Substitutions in a Minibinder Against Phage FluMu Protein Com

The target is phage FluMu protein Com from Streptomyces, possibly a single domain of it. Its site combines a helical surface, bearing both charged and nonpolar side chains, with adjoining loops and a short strand.

Target sequence: MKRCPDCGETKPLNAFYSSQSHTSTTKTSAHCRECSRRRNREYRARNAEAITARRRAARQTPEGLRKSRDRDLRRHYGISLVDLERMIHAQENRCGICSDEFTSHKQTHVDHCHRTGSIRGILCATCNLMLGHAKDDQQRLLAAAQYLEPPSW

Starting binder sequence: MRRRRLSPEERRRRRRRIIRELRQFLAEARPDGDEDSRRAIGRFFLGLAARNGDEELAALIRELIR

The binder is a helical miniprotein of 66 residues, so any higher residue number belongs to the target. All structures and binding outcomes here are computed predictions, not measurements. Each mutant is compared with the baseline, the best design so far, and its substitutions are kept only if it becomes the new baseline.

1. Lysine in place of Arg17, with valine in place of Ile18, is predicted to impair binding. The arginine hydrogen-bonds to target His89 and rests against Ala90 and Glu92, whereas lysine engages only Glu92, through a salt bridge. Position 18 merely grazes Ala90 either way, so losing the arginine's broader contact is the likelier cause.

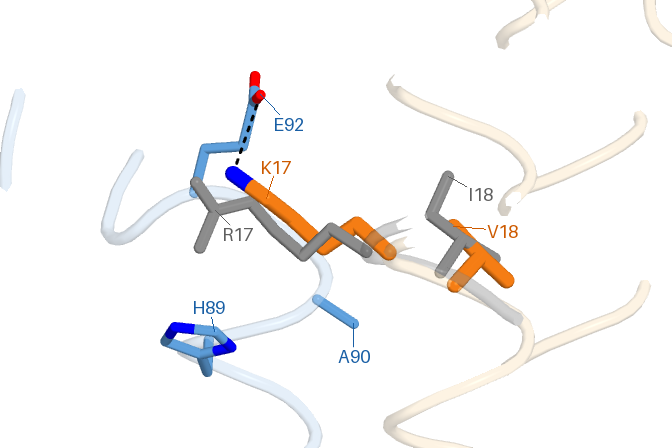
Lysine in place of Arg17 and valine in place of Ile18 (old side chains gray, new orange), with target His89, Ala90 and Glu92 (blue). Here and below, any dashes link polar atoms that lie close in one sampled model; some don't hold up in repeat predictions, and the text doesn't count them.

2. The mutant with aspartate in place of Glu21 and methionine in place of Phe44 scores far below the baseline. Glu21 had hydrogen-bonded to target His89, and Phe44 had nestled against Met87, Gln91 and Gly121. The mutant cannot be placed reliably, and either the shorter acid or the missing ring could be responsible.

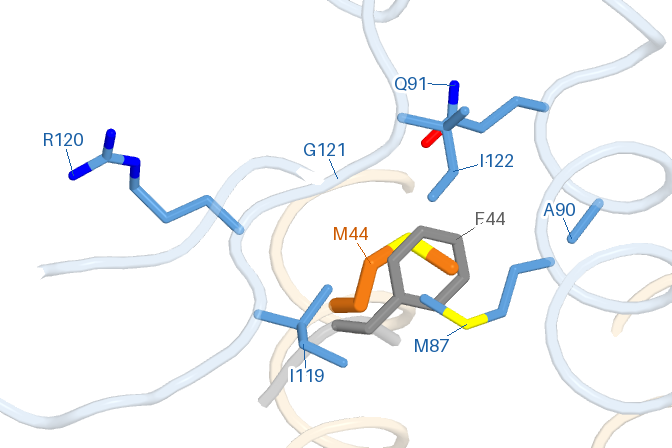
Methionine in place of Phe44, with target Met87, Gln91, Ile119 and Gly121.

3. Arginine in place of Asp36 is predicted to be advantageous and is kept in the baseline. The aspartate, on the second helix, made no lasting contact. Arginine reaches the backbone of target Arg75 and His76 with hydrogen bonds and lies along Tyr77 and Gly78. The gain may reflect these contacts, removal of the acid, or both.

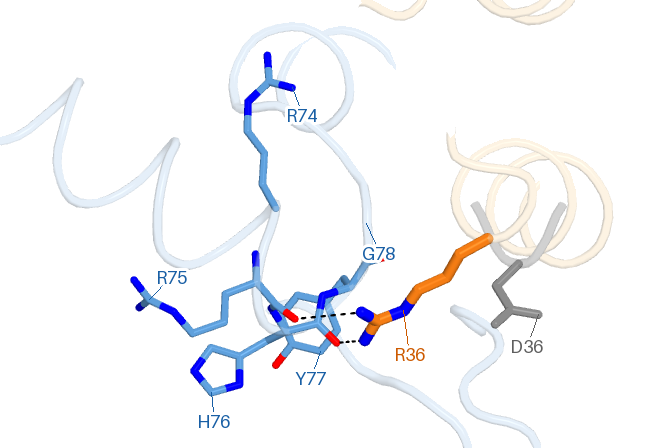
Arginine in place of Asp36, with target Arg74 through Gly78.

4. With glutamine in place of Arg30, predicted affinity is lower. This loop arginine forms a salt bridge with target Asp83, while the neutral glutamine finds no regular partner. Binder Arg36 also loses His76 and Tyr77, suggesting that the bridge helps position the neighboring helix.

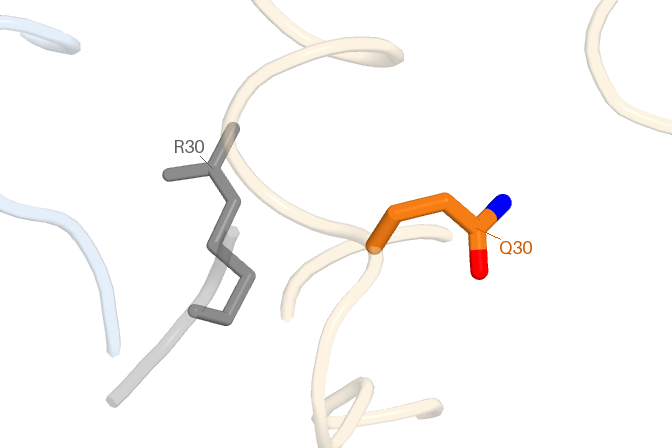
Glutamine in place of Arg30, with the old binder overlaid on the new pose.

5. Valine in place of Phe44 is predicted to be severely damaging. The phenylalanine contacts target Met87, Gln91, Ile119 and Gly121, and its backbone hydrogen-bonds to that of Ile119. This substitution alone leaves no convincing bound arrangement, probably because a small, branched side chain cannot fill the ring's space.

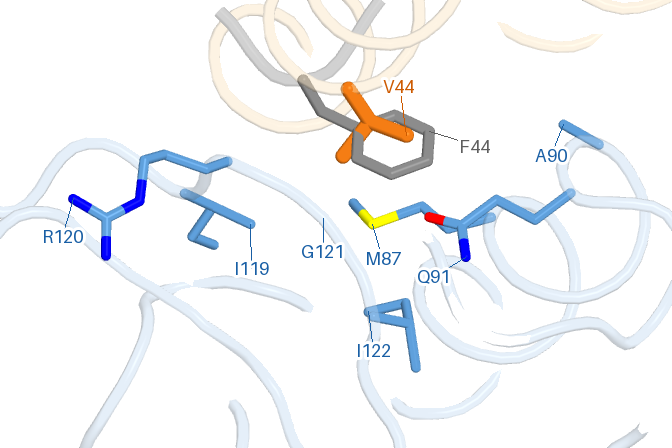
Valine in place of Phe44, with target Met87, Gln91, Ile119 and Gly121.

6. Phenylalanine in place of Glu21, with tyrosine in place of Phe25, is predicted to impair binding greatly. The first removes the group that hydrogen-bonds to target His89, and the second adds a hydroxyl to a ring lying against Asp83, Arg86 and Met87. The modelled complex is too uncertain to separate their effects.

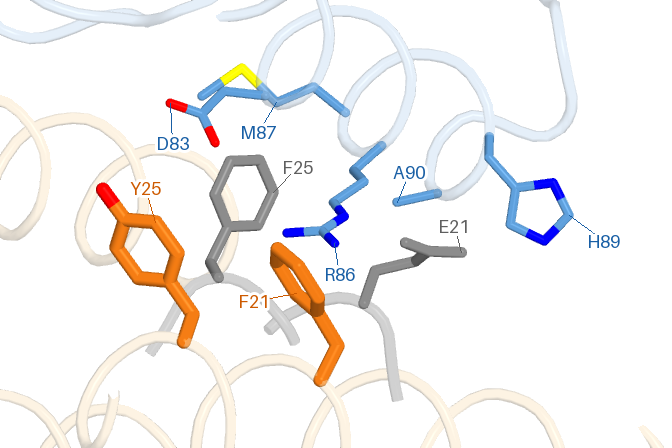
Phenylalanine in place of Glu21 and tyrosine in place of Phe25, with target Asp83, Arg86, Met87, His89 and Ala90.

7. A mutant carrying tyrosine in place of Arg3 and aspartate in place of Gln24 scores below the baseline. Position 3 holds no stable contact in either form. Aspartate still touches target Arg86 but loses the glutamine's hydrogen bond to it, so reach may matter more here than complementary charge.

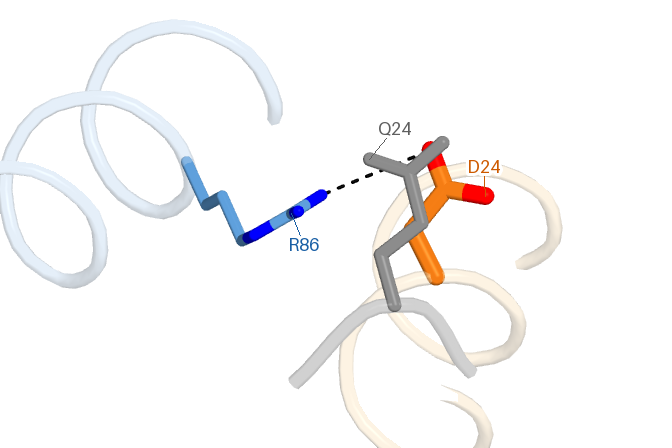
Aspartate in place of Gln24, with target Arg86.

8. Tyrosine in place of Arg51 is predicted to be damaging. The arginine donates a hydrogen bond to the backbone of Arg120 in the target's strand. Tyrosine only brushes Ser99, its rigid ring apparently unable to follow the path of the flexible arginine.

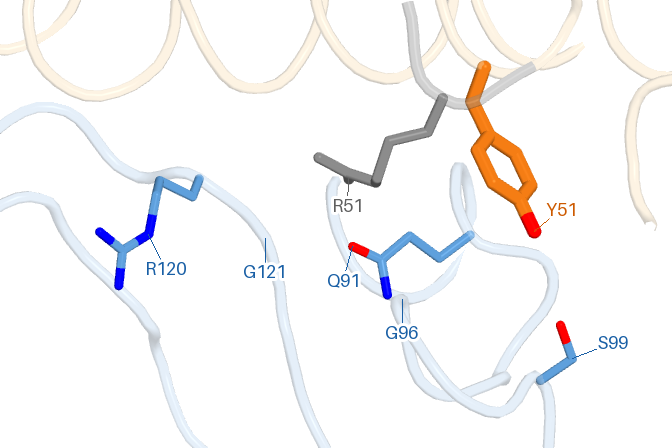
Tyrosine in place of Arg51, with target Ser99, Arg120 and Gly121.

9. Predicted affinity is higher with serine in place of Ile18 and valine in place of Ile41, and both enter the baseline. Position 18 remains at the fringe of target Ala90. Valine, although smaller, settles against Asp83 and Met87, where isoleucine scarcely reached Met87. Binder Arg13 gains a salt bridge to Glu92 and Ser37 a hydrogen bond to Asp83, while some packing elsewhere is lost, suggesting that the helices reseat.

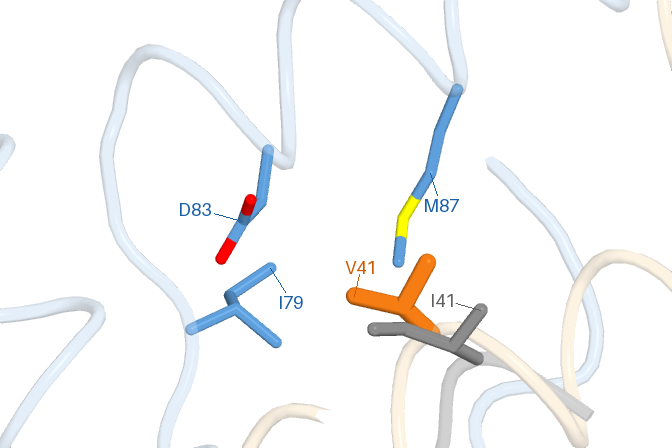
Valine in place of Ile41, with target Ile79, Asp83 and Met87.

10. Phenylalanine in place of Glu28, with glutamine in place of Arg36, scores far below the baseline. Glu28 had formed a salt bridge with target Arg86, despite lying near the like-charged Asp83, and Arg36 had bonded to the His76 backbone. No dependable complex emerges, and either loss could contribute.

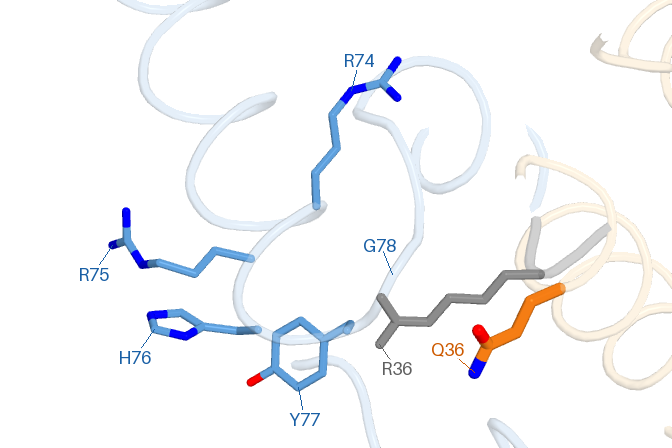
Glutamine in place of Arg36, with target Arg74 through Gly78.

11. Tyrosine in place of Glu21, with aspartate in place of Arg43, is predicted to improve binding, and this mutant becomes the baseline. Tyrosine preserves the hydrogen bond to target His89 and extends the packing from Arg86 and His89 to Ala90. Aspartate hydrogen-bonds to Ser118, which the arginine only skimmed. Either gain may offset the hydrogen bonds that binder Arg17 and Arg36 lose.

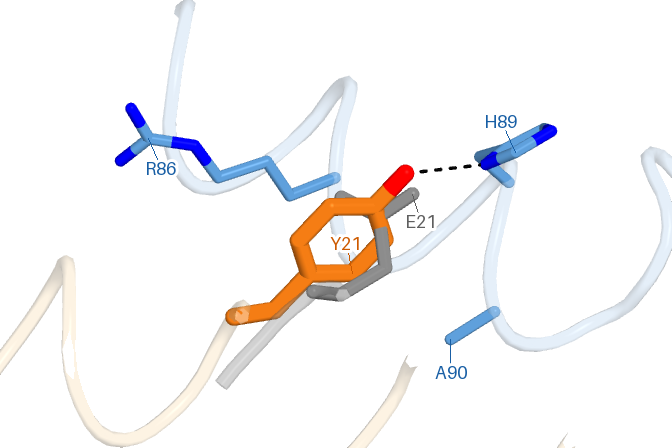
Tyrosine in place of Glu21, with target Arg86, His89 and Ala90.

12. With leucine in place of Arg14 and phenylalanine in place of Tyr21, predicted affinity is much lower. Leucine gives up the salt bridge to target Glu92. Lacking a hydroxyl, the ring at 21 leaves His89 and Ala90 to lie against Asp83 and Arg86, and binder Gln24 loses Arg86. Both Phe21 mutants thus fare poorly, which hints that the His89 bond matters, although neither isolates it.

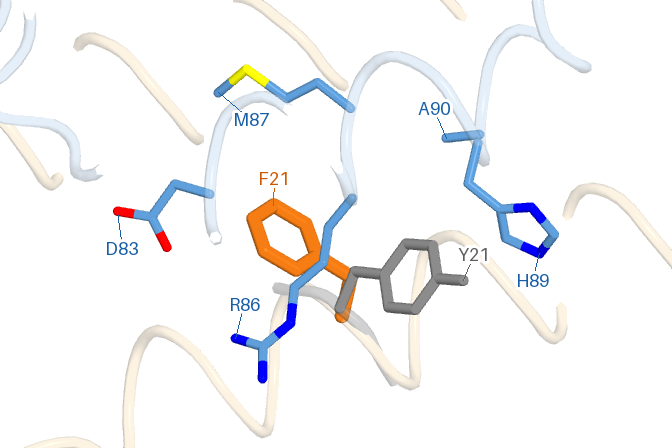
Phenylalanine in place of Tyr21, with target Asp83, Arg86, His89 and Ala90.

13. Lysine in place of Ser37 is predicted to impair binding. Both side chains sit against target Gly78, but the salt bridge from binder Arg30 to Asp83 disappears. The longer, positive lysine may push that arginine aside.

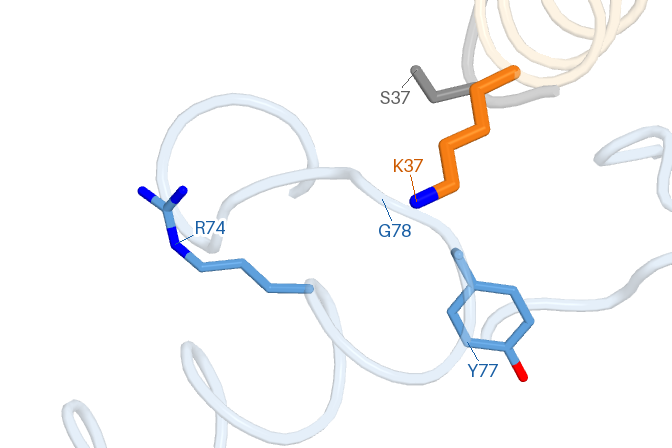
Lysine in place of Ser37, with target Arg74, Tyr77 and Gly78.

14. Aspartate in place of Glu10, with valine in place of Arg36, is predicted to be tolerated, leaving the baseline unchanged. The shorter acid withdraws from the like-charged target Glu92. Valine has no persistent contact, but in this baseline Arg36 only grazes Arg75 through Gly78, so there is probably little to lose.

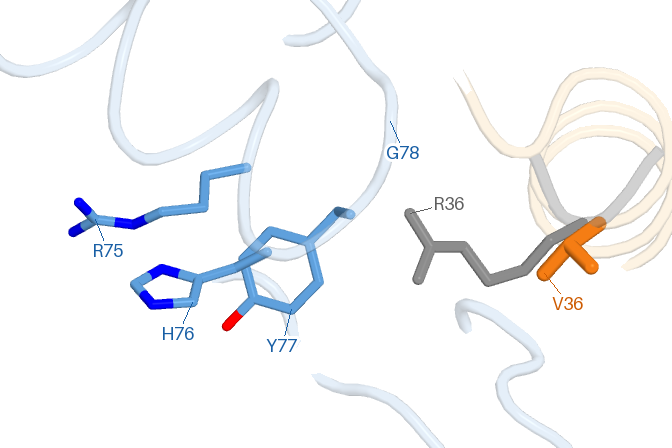
Valine in place of Arg36, with target Arg75 through Gly78.

15. Asparagine in place of Asp54 is predicted to be strongly damaging, and the binder's placement becomes uncertain. This loop aspartate has no consistent target partner, so contacts do not explain the result. It may support the binder's own fold.

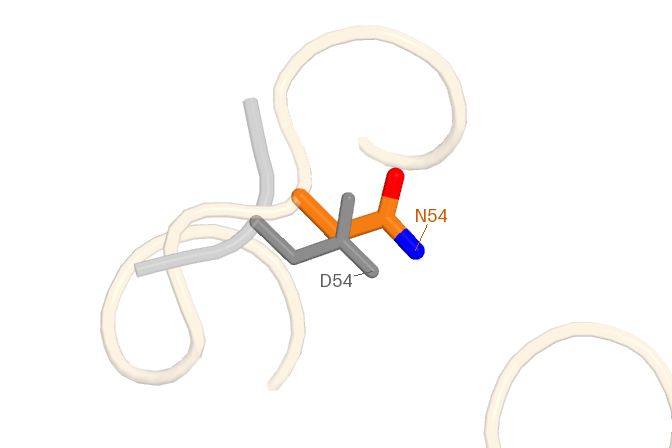
Asparagine in place of binder Asp54.

16. Tyrosine in place of Arg3, with arginine in place of Ala59, scores about level with the baseline and is not kept. Tyrosine drops a hydrogen bond that Arg3 makes in this baseline to the backbone of target Gly96, so that bond seems dispensable. Position 59, on the third helix, has no lasting contact either way.

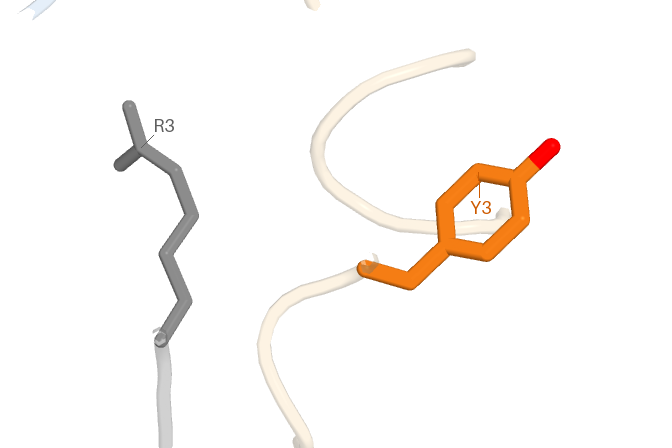
Tyrosine in place of Arg3, with the old binder overlaid on the new pose.

The best design is mutant 11, which scores far above the start and has a confidently predicted interface. It carries Ser18, Tyr21, Arg36, Val41 and Asp43.

Final binder sequence: MRRRRLSPEERRRRRRRSIRYLRQFLAEARPDGDERSRRAVGDFFLGLAARNGDEELAALIRELIR

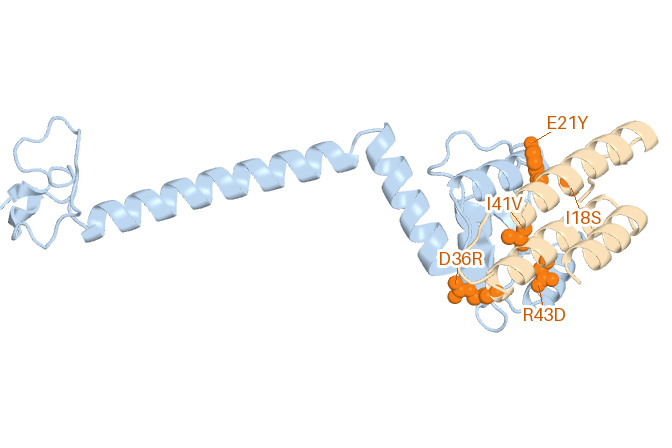
The final complex, with the target pale blue, the binder pale orange and the substituted side chains as orange spheres.

The predictions favor a binder built around Phe44, whose large ring lies against target Met87, Gln91, Ile119 and Gly121. They also favor a side chain at 21 that both packs and hydrogen-bonds to His89, a compact nonpolar residue at 41 beside Met87, and a short hydrogen-bond acceptor at 43 for Ser118, although these preferences rest on paired substitutions.

Around this center, the predictions favor long polar side chains on the binder: Arg30 for target Asp83, Arg51 for the Arg120 backbone and, less certainly, Arg14 and Arg17 near Glu92, with Gln24 and Glu28 at Arg86. Position 36 prefers arginine to aspartate, but accepts valine in a later pairing. The predictions disfavor removing the ring at 44, losing the hydrogen bond at 21, placing lysine at 37 and exchanging Asp54 for its neutral amide.